The starting design is a 63-residue minibinder that lays two helices against a DUF222 domain-containing protein from Actinomycetaceae. Every structure and outcome described here is an in silico prediction, and none has been measured.

The target sequence, possibly one domain of the protein: MTTYNQTVYNKNYTSDALAALVAKQTAYGAFLGPDAVTLIGAELMAQRINPTNTELEAASRALCSRQVDGAAPPRIPDIIRAIRAQTIQAAMRTLPPELAGLLARLPEARHEAIKREYFSTVKAGMPAGEAVDEITHNHKHELETPRYVAYQYQPQINQ

The starting binder: SETQRRLIVIIRFILAQSRFSSEAELQSKKDSVLKSMHRQYGITDAEERELRREFLEIARARQ

Modelled complex:
């Protein structure tokens, strides 16, 4: 059992956009049933996938393109995977502002490694917001630890 | 199974956002949701029966 019930999940998408995705897939032949919007929304929340409306639209286009190429109409797990893929692509195209702010406070020598950690984490499936929080937590000690402590055995610096 | 564990989590999220004014309403929602889960996730009849039990158990524990 998780204690994350207290964490606010502020949707980046509208209910209308999710309903439009379901309606478009239904028009292309998917049979998703009357609970589709509810089930997809619940699974997005449970997996902490938080798409924008643009990402929902992109996922819908990708699903439709696969059907034009001969794929069977999607079921809900196929839709969730398509949505997740879009959130990952979007996260990989831009750095979140909080992560950029963290990097601005760290030596440039650290930037590439932390960027790589972020993109690897998101590529592995962690939602971008959660990945930023985890990386910020993992590296905040680098903001708090004076270089003097790290270099106390290197006298040229501790002066 | 992993699918079954994931569907139980989904059921918990659905029930956290649901209110039922009668037992008939609860049973109707359960039937609708579980039928959809069977079709969408390809769960076995045995898995569906277990999930139906879990749905009611979770719903009634929340009273």
């Amino acid at each position: 059992m998780t204690t994350y019930n207290q964490t606010v999940y502020n949707k980046n998408y509208t209910s209308d956009a999710l309903a439009a995705l379901v309606a478009k897939q239904t028009a292309y032949g998917a049979f998703l049933g009357p609970d589709a919007v509810t089930l997809i929304g619940a699974e997005l929340m449970a997996q902490r996938i938080n798409p924008t409306n643009t990402e929902l639209e992109a996922a819908s286009r990708a699903l439709c393109s696969r059907q034009v190429d001969g794929a069977a109409p999607p079921r809900i797990p196929d839709i969730i995977r398509a949505i997740r893929a879009q959130t990952i692509q979007a996260a990989m195209r831009t750095l979140p502002p909080e992560l950029a702010g963290l990097l601005a406070r760290l030596p440039e020598a650290r930037h590439e490694a932390i960027k790589r950690e972020y993109f690897s984490t998101v590529k592995a499936g962690m939602p971008a917001g959660e990945a930023v929080d985890e990386i910020t937590h993992n590296h905040k000690h680098e903001l708090e630890t004076p270089r003097y402590v790290a270099y106390q055995y290197q006298p040229q610096i501790n002066q | 199974s992993e699918t079954q564990r994931r569907l139980i989590v989904i059921i918990r999220f659905i029930l956290a956002q649901s209110r039922f004014s009668s037992e008939a309403e609860l049973q109707s929602k359960k039937d609708s949701v579980l039928k959809s889960m069977h079709r969408q996730y390809g769960i076995t009849d045995a898995e569906e029966r277990e999930l139906r039990r879990e749905f009611l158990e979770i719903a009634r524990a929340r009273q």

On binder helix 1, Ile10 rests against target Glu43, Phe13 covers target Ala42, Met45 and Ala46, and Ile14 meets target Thr38. On helix 2, Lys29 forms a salt bridge and Ser32 a hydrogen bond with target Asp35, while Met37 meets target Leu39 and Arg39 meets target Phe31. Gln40 hydrogen-bonds to the backbone of target Phe31 and Ile76 and nestles against target Leu32 and Ile76. Tyr41 hydrogen-bonds to target Glu43 and leans on target Pro77.

Each variant is built on the best design so far, the incumbent, and compared with it. Residues belong to the binder unless labelled as the target's.

The first variant, p.Val9Leu with p.Ser32Asn and p.Arg39Asn, underperforms in silico. Leu9 only grazes target Ala46, as valine does, while the asparagines give up the hydrogen bond to target Asp35 and the contact with target Phe31. The binder shifts, and new contacts from helix 1 apparently fail to compensate.

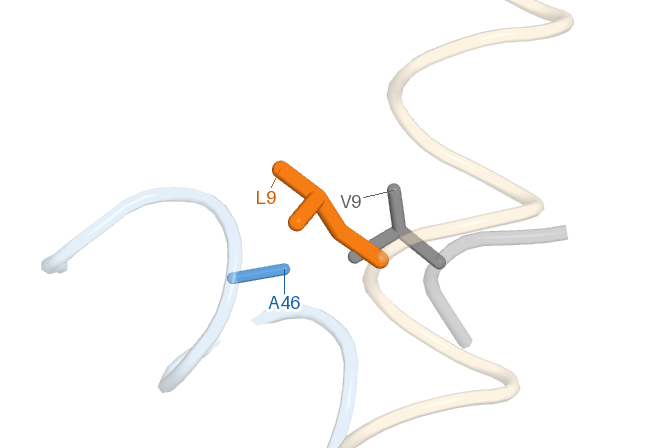
The p.Val9Leu replacement beside target Ala46, with the old side chain gray, the new one orange and the target residue blue. Throughout, dashed lines are the polar contacts of just the one model drawn; the discussion ignores those that don't recur across predictions.

Combining p.Arg6Tyr, p.Val9Phe, p.Ser32Tyr and p.Gln40Trp is expected to hurt greatly. No reliable placement of the binder emerges. Four aromatic groups add considerable bulk, and two replace the side chains that hydrogen-bond to target Asp35 and the target backbone, so several causes are plausible.

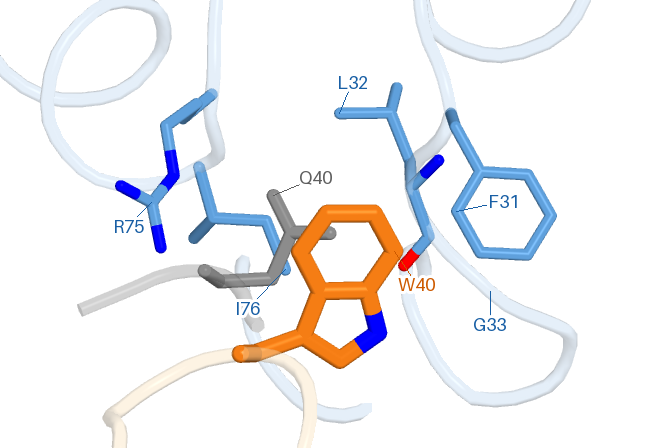
The p.Gln40Trp replacement among target Phe31, Leu32 and Ile76.

With p.Ile14Leu and p.Ala16Glu, both on helix 1, the modelled interaction gets stronger, and this variant becomes the incumbent. Leu14 keeps the contact with target Thr38 and also reaches target Leu39, while Val33 settles against target Asp35. Position 16 stays clear of the target, so leucine's differently branched shape is the likelier explanation, though it is not tested alone.

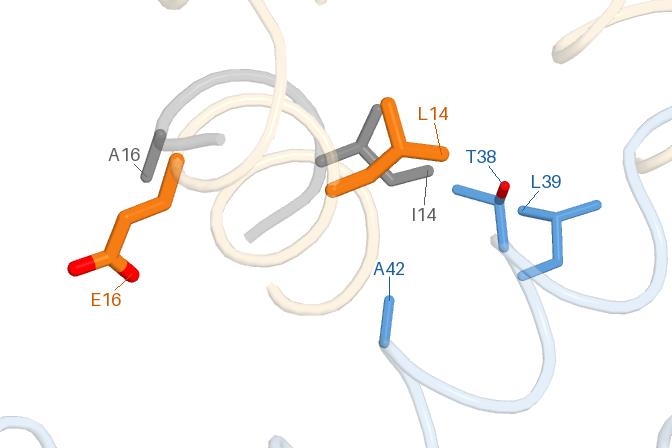
The p.Ile14Leu and p.Ala16Glu replacements, with target Thr38, Leu39 and Ala42.

A variant carrying p.Ile10Val, p.Phe13Val, p.Leu15Val and p.Gln17Arg outperforms in silico, and all four are carried forward. Val10 still meets target Glu43, and Val13 covers target Ala42, Met45 and Ala46 with far less bulk than phenylalanine. Arg17 lies along target Met45, which glutamine only brushes, and position 15 remains outside the interface. Tyr41 gains contact with target Ile76. Smaller side chains may let helix 1 sit more snugly.

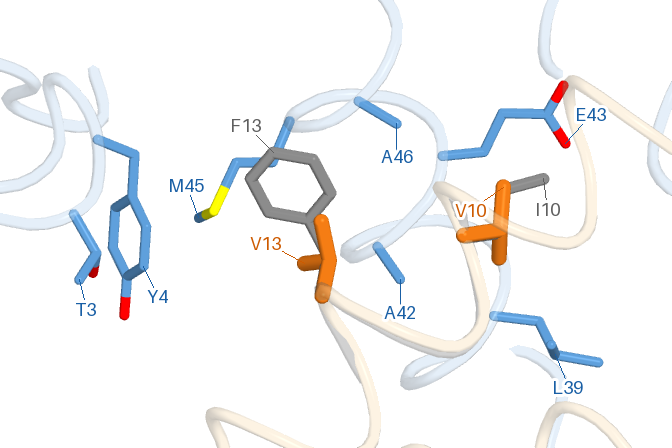
The p.Phe13Val and p.Ile10Val replacements facing target Ala42, Glu43, Met45 and Ala46.

On helix 2, p.Val33Lys and p.Gln40Tyr give what is expected to be a much weaker binder. Its position on the target is uncertain. Lysine could in principle pair with target Asp35, which Val33 touches, but it may be too long here, and tyrosine lacks the amide that Gln40 offers the target backbone.

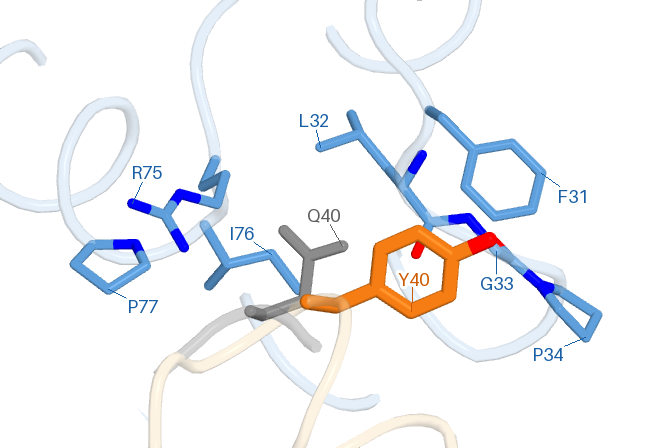
The p.Gln40Tyr replacement laid onto the incumbent's pose, near target Phe31, Leu32 and Ile76.

Pairing p.Gln40Trp with p.Tyr41Met makes the modelled interaction far weaker, with no dependable binding arrangement. Methionine cannot supply the hydroxyl that Tyr41 directs at target Glu43, and tryptophan is unlikely to reproduce glutamine's backbone bonds. The pair probably removes neighbouring anchors.

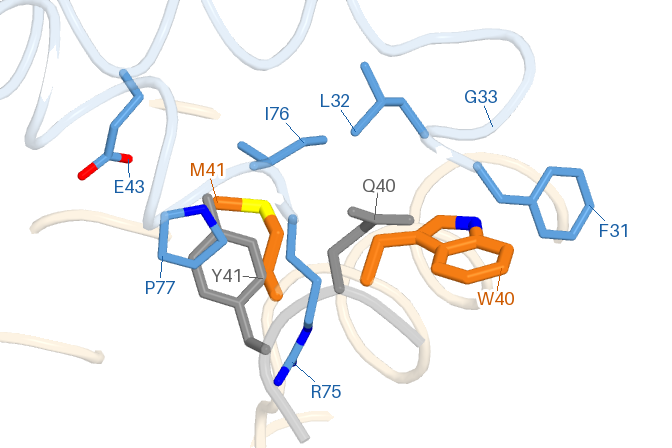
The p.Gln40Trp and p.Tyr41Met replacements, with target Phe31, Glu43, Ile76 and Pro77.

Together, p.Val9Glu, p.Val33Ile and p.Gly42Ala are expected to help, and they join the incumbent. Ile33 extends valine's contact with target Asp35 to the hydrophobic target Leu39. Glu9 loosens the contact with target Ala46, Ala42 in the binder's loop skims target Arg75, and Arg6 loses a salt bridge to target Glu43. The added packing may outweigh these losses, but no single replacement can be credited.

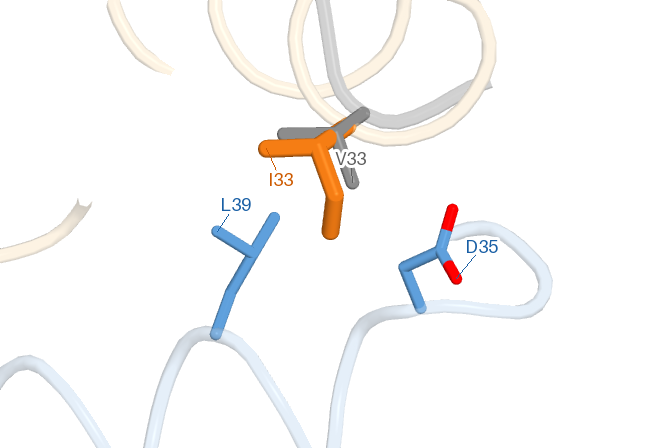
The p.Val33Ile replacement beside target Asp35 and Leu39.

The set p.Glu9Lys, p.Leu14Phe, p.Gln40Lys and p.Ala42Gly underperforms severely in silico. The binder cannot be placed with confidence. Phenylalanine may crowd the spot where Leu14 meets target Thr38 and Ala42, and lysine puts a charge where the neutral Gln40 sits among hydrophobic target residues.

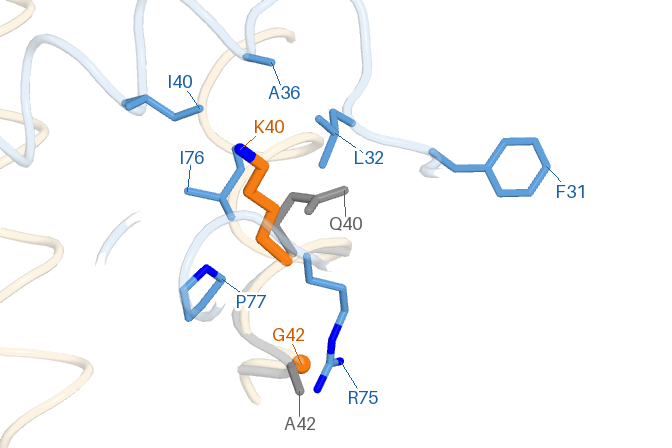
The p.Gln40Lys and p.Ala42Gly replacements laid onto the incumbent's pose, near target Phe31, Arg75 and Ile76.

With p.Val13Gln, p.Val15Leu, p.Arg17Glu and p.Ile33Ala, the design is expected to be a far weaker binder. The incumbent's Val13 touches target Gln6, Ala42, Met45 and Ala46, whereas glutamine keeps only target Ala42 and Met45. Glu17 leaves target Met45, and Ala33 falls short of target Leu39. Thinner packing at these sites probably outweighs new contacts from positions 6, 9 and 10.

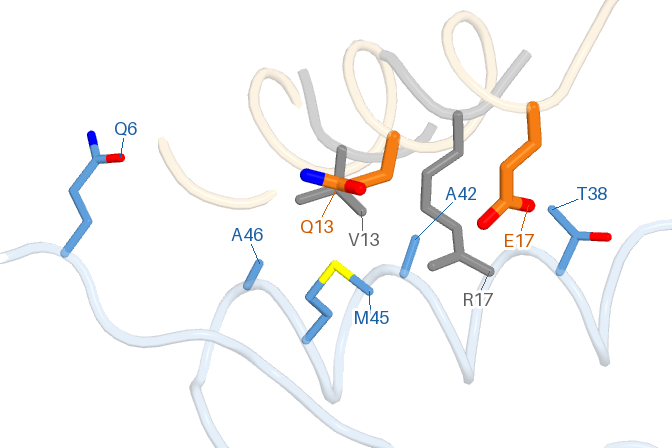
The p.Val13Gln and p.Arg17Glu replacements, with target Gln6, Ala42, Met45 and Ala46.

Introducing p.Val13Phe and p.Ser28Ala is expected to hurt. Phe13 loses target Gln6 and Ala46, and Arg17 comes away from target Met45. Since position 28 lies outside the interface, the result suggests that a large ring fits this patch less well than valine.

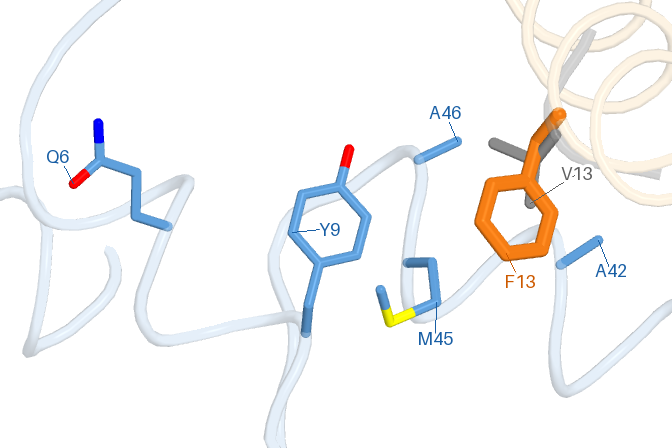
The p.Val13Phe replacement among target Gln6, Tyr9, Ala42, Met45 and Ala46.

The modelled interaction under p.Glu9Ile, p.Val10Thr, p.Val13Phe and p.Arg17Asp gets much weaker. Yet Ile9 now presses on target Ala46, Thr10 adds a hydrogen bond to target Glu43, and Asp17 still reaches target Met45. Phe13 loses target Gln6 and Ala42, which may contribute, but the contacts do not explain the size of the drop.

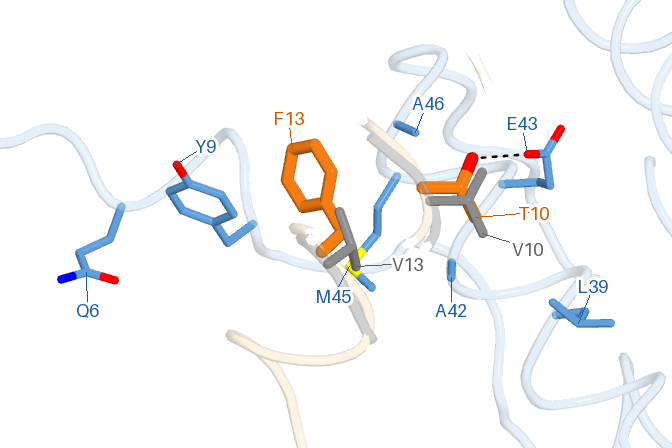
The p.Val13Phe and p.Val10Thr replacements, with target Gln6, Ala42, Glu43 and Met45.

A variant with p.Val13His, p.Arg39Ser, p.Ala42Gly and p.Ile43Val underperforms by a wide margin in silico. His13 retains target Met45 and Ala46 but loses target Gln6 and Ala42. The other positions have marginal contact or none, both before and after, so the larger, polar ring at position 13 is the main suspect.

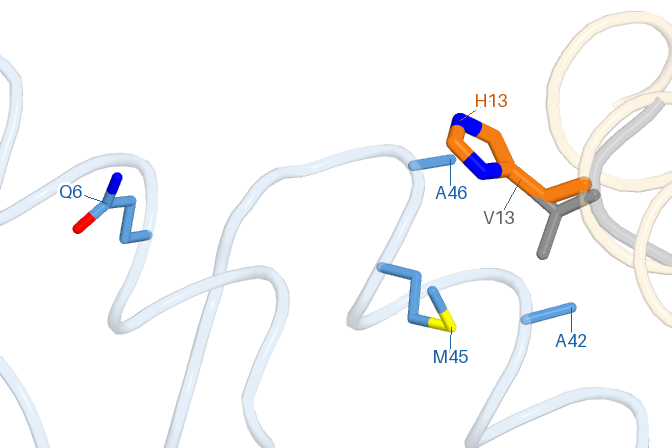
The p.Val13His replacement facing target Gln6, Ala42, Met45 and Ala46.

The combination of p.Val13Thr, p.Ser36Phe, p.Met37Phe and p.Ala42Trp is expected to hurt badly, and it yields no trustworthy complex. Threonine keeps valine's shape but adds polarity, while the phenylalanines put rings near target Leu39, which Ser36 skirts and Met37 rests against. Either polarity or crowding could be responsible.

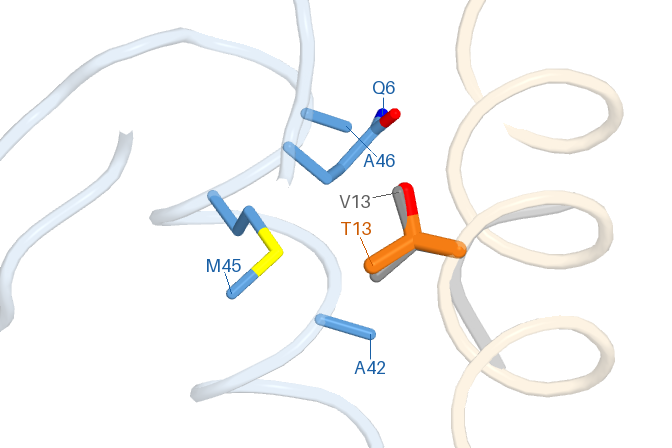
The p.Val13Thr replacement laid onto the incumbent's pose, beside target Gln6, Ala42, Met45 and Ala46.

After p.Val10Asp, p.Ser36Asn and p.Tyr41Leu, the modelled interaction is far weaker, and the binding geometry is unresolved. Target Glu43 offers a likely explanation: aspartate brings a like charge to where Val10 touches it, and leucine cannot make tyrosine's hydrogen bond to it.

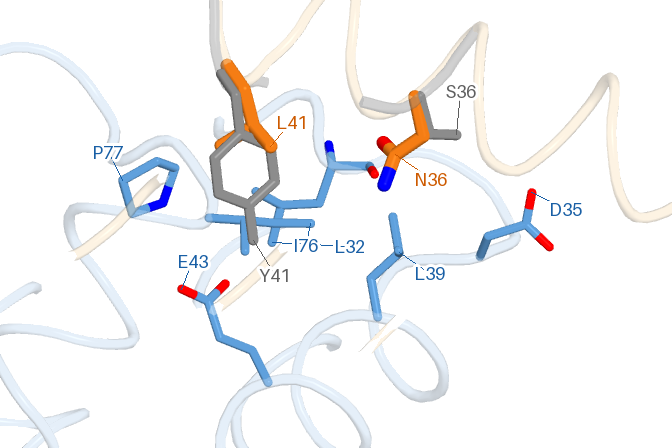
The p.Tyr41Leu and p.Ser36Asn replacements laid onto the incumbent's pose, with target Asp35, Leu39, Glu43 and Pro77.

Making p.Val10Ile, p.Arg17Gln, p.Ile33Val and p.Ala42Gly leaves the modelled interaction about the same, so the incumbent stays. Ile10 still meets target Glu43, while contacts from positions 17, 33 and 42 fade. All four restore starting residues, which suggests that the earlier gains do not depend heavily on these positions, even on Ile33's extra packing.

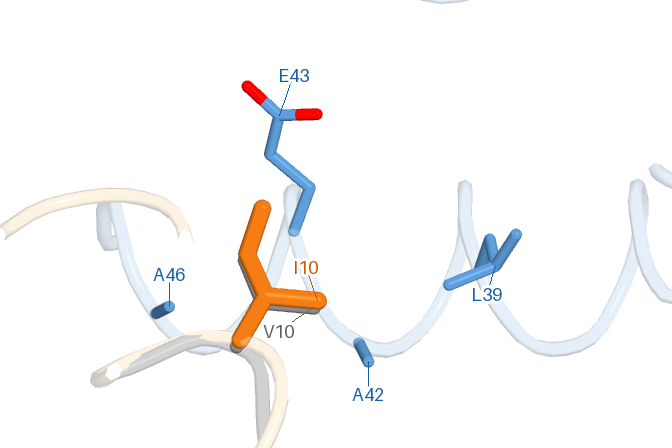
The p.Val10Ile replacement near target Leu39, Ala42, Glu43 and Ala46.

A design bearing p.Val10Ile, p.Arg17Glu, p.Ser32Lys and p.Gln40Ile is expected to be a much weaker binder. It finds no convincing seat on the target. Isoleucine at position 40 is hydrophobic like target Leu32 and Ile76, but its side chain cannot make glutamine's hydrogen bonds. Losing Ser32, a partner of target Asp35, may add to the cost.

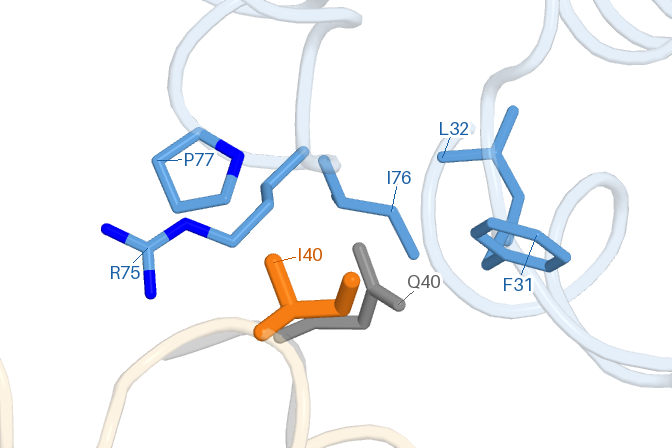
The p.Gln40Ile replacement laid onto the incumbent's pose, among target Phe31, Leu32 and Ile76.

The pair p.Glu2Ala and p.Val13His underperforms sharply in silico. Histidine again gives up target Gln6 and Ala42, although Glu9 gains contact with target Ala46. Position 2 does not engage the target in either form, so this points more directly to a poor fit at position 13.

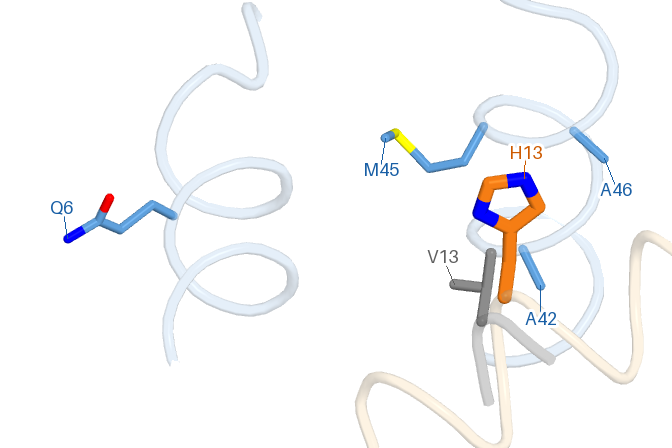
The p.Val13His replacement with target Gln6, Ala42, Met45 and Ala46.

With p.Ser28Ala and p.Ala42Gly, predicted binding is essentially unchanged, and the incumbent is kept. Position 28 stays away from the target, and glycine loses only a glancing touch on target Arg75. The methyl group of binder Ala42 therefore appears dispensable.

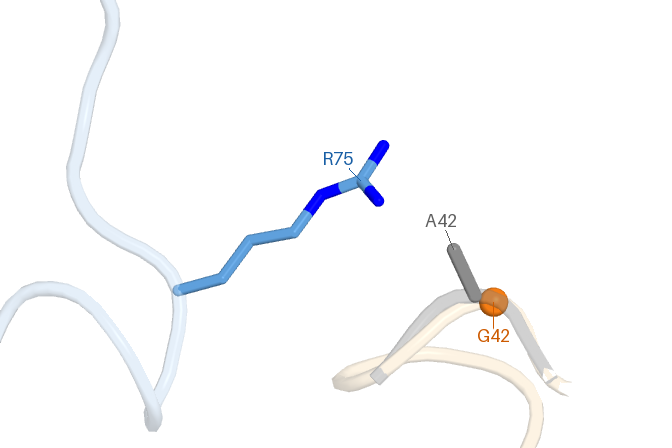
The p.Ala42Gly replacement beside target Arg75.

The replacements p.Arg17Glu, p.Arg39Phe and p.Gln40Tyr are expected to hurt greatly, leaving no well-defined complex. They remove Arg17, which lies along target Met45, and put adjacent rings by the target loops that Gln40 bridges. Loss of that bridge is a plausible cause, though it is not isolated.

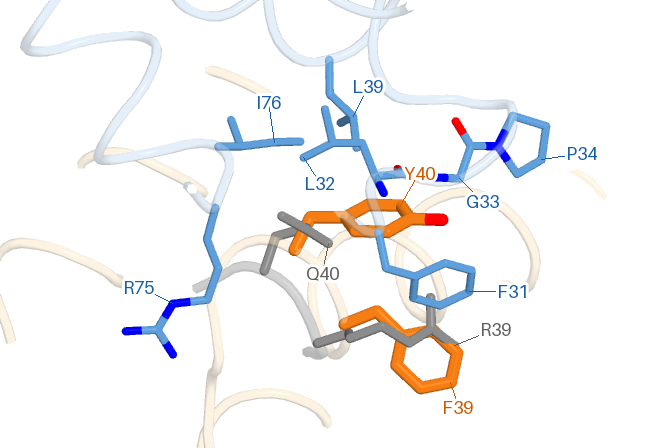
The p.Gln40Tyr and p.Arg39Phe replacements, with target Phe31, Leu32, Arg75 and Ile76.

The best design overall carries p.Val9Glu, p.Ile10Val, p.Phe13Val, p.Ile14Leu, p.Leu15Val, p.Ala16Glu, p.Gln17Arg, p.Val33Ile and p.Gly42Ala. It is expected to be a far stronger binder than the starting design, and its interface is predicted with confidence.

Its sequence: SETQRRLIEVIRVLVERSRFSSEAELQSKKDSILKSMHRQYAITDAEERELRREFLEIARARQ

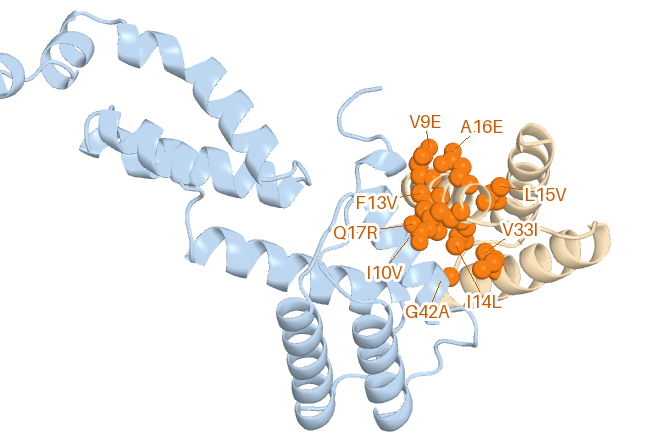
The whole final complex, with the target pale blue, the binder pale orange and the side chains that differ from the start as orange spheres.

Against this target, the predictions favor polar anchors on helix 2 and compact hydrophobic packing on helix 1. Gln40 ties together the backbone of target Phe31 and Ile76, and Tyr41 hydrogen-bonds to target Glu43 while resting on target Ile76 and Pro77. Every variant replacing either anchor loses a reliable pose, although each has other replacements too. Lys29 and Ser32 supply charged and polar partners for target Asp35, and Ile33 and Met37 cover target Leu39, but none is tested alone.

On helix 1, the clearest preference is for valine at position 13, small and nonpolar against target Gln6, Ala42, Met45 and Ala46. Leucine appears to suit position 14, beside target Thr38. There seems to be room for valine or isoleucine at 10 and 33, arginine or glutamine at 17, and glycine or alanine at 42. The predictions argue against rings or polar side chains at 13 and against replacing Gln40 or Tyr41. More tentatively, they also disfavor acidic residues at 10 or 17 and clusters of new aromatic groups along the binding face.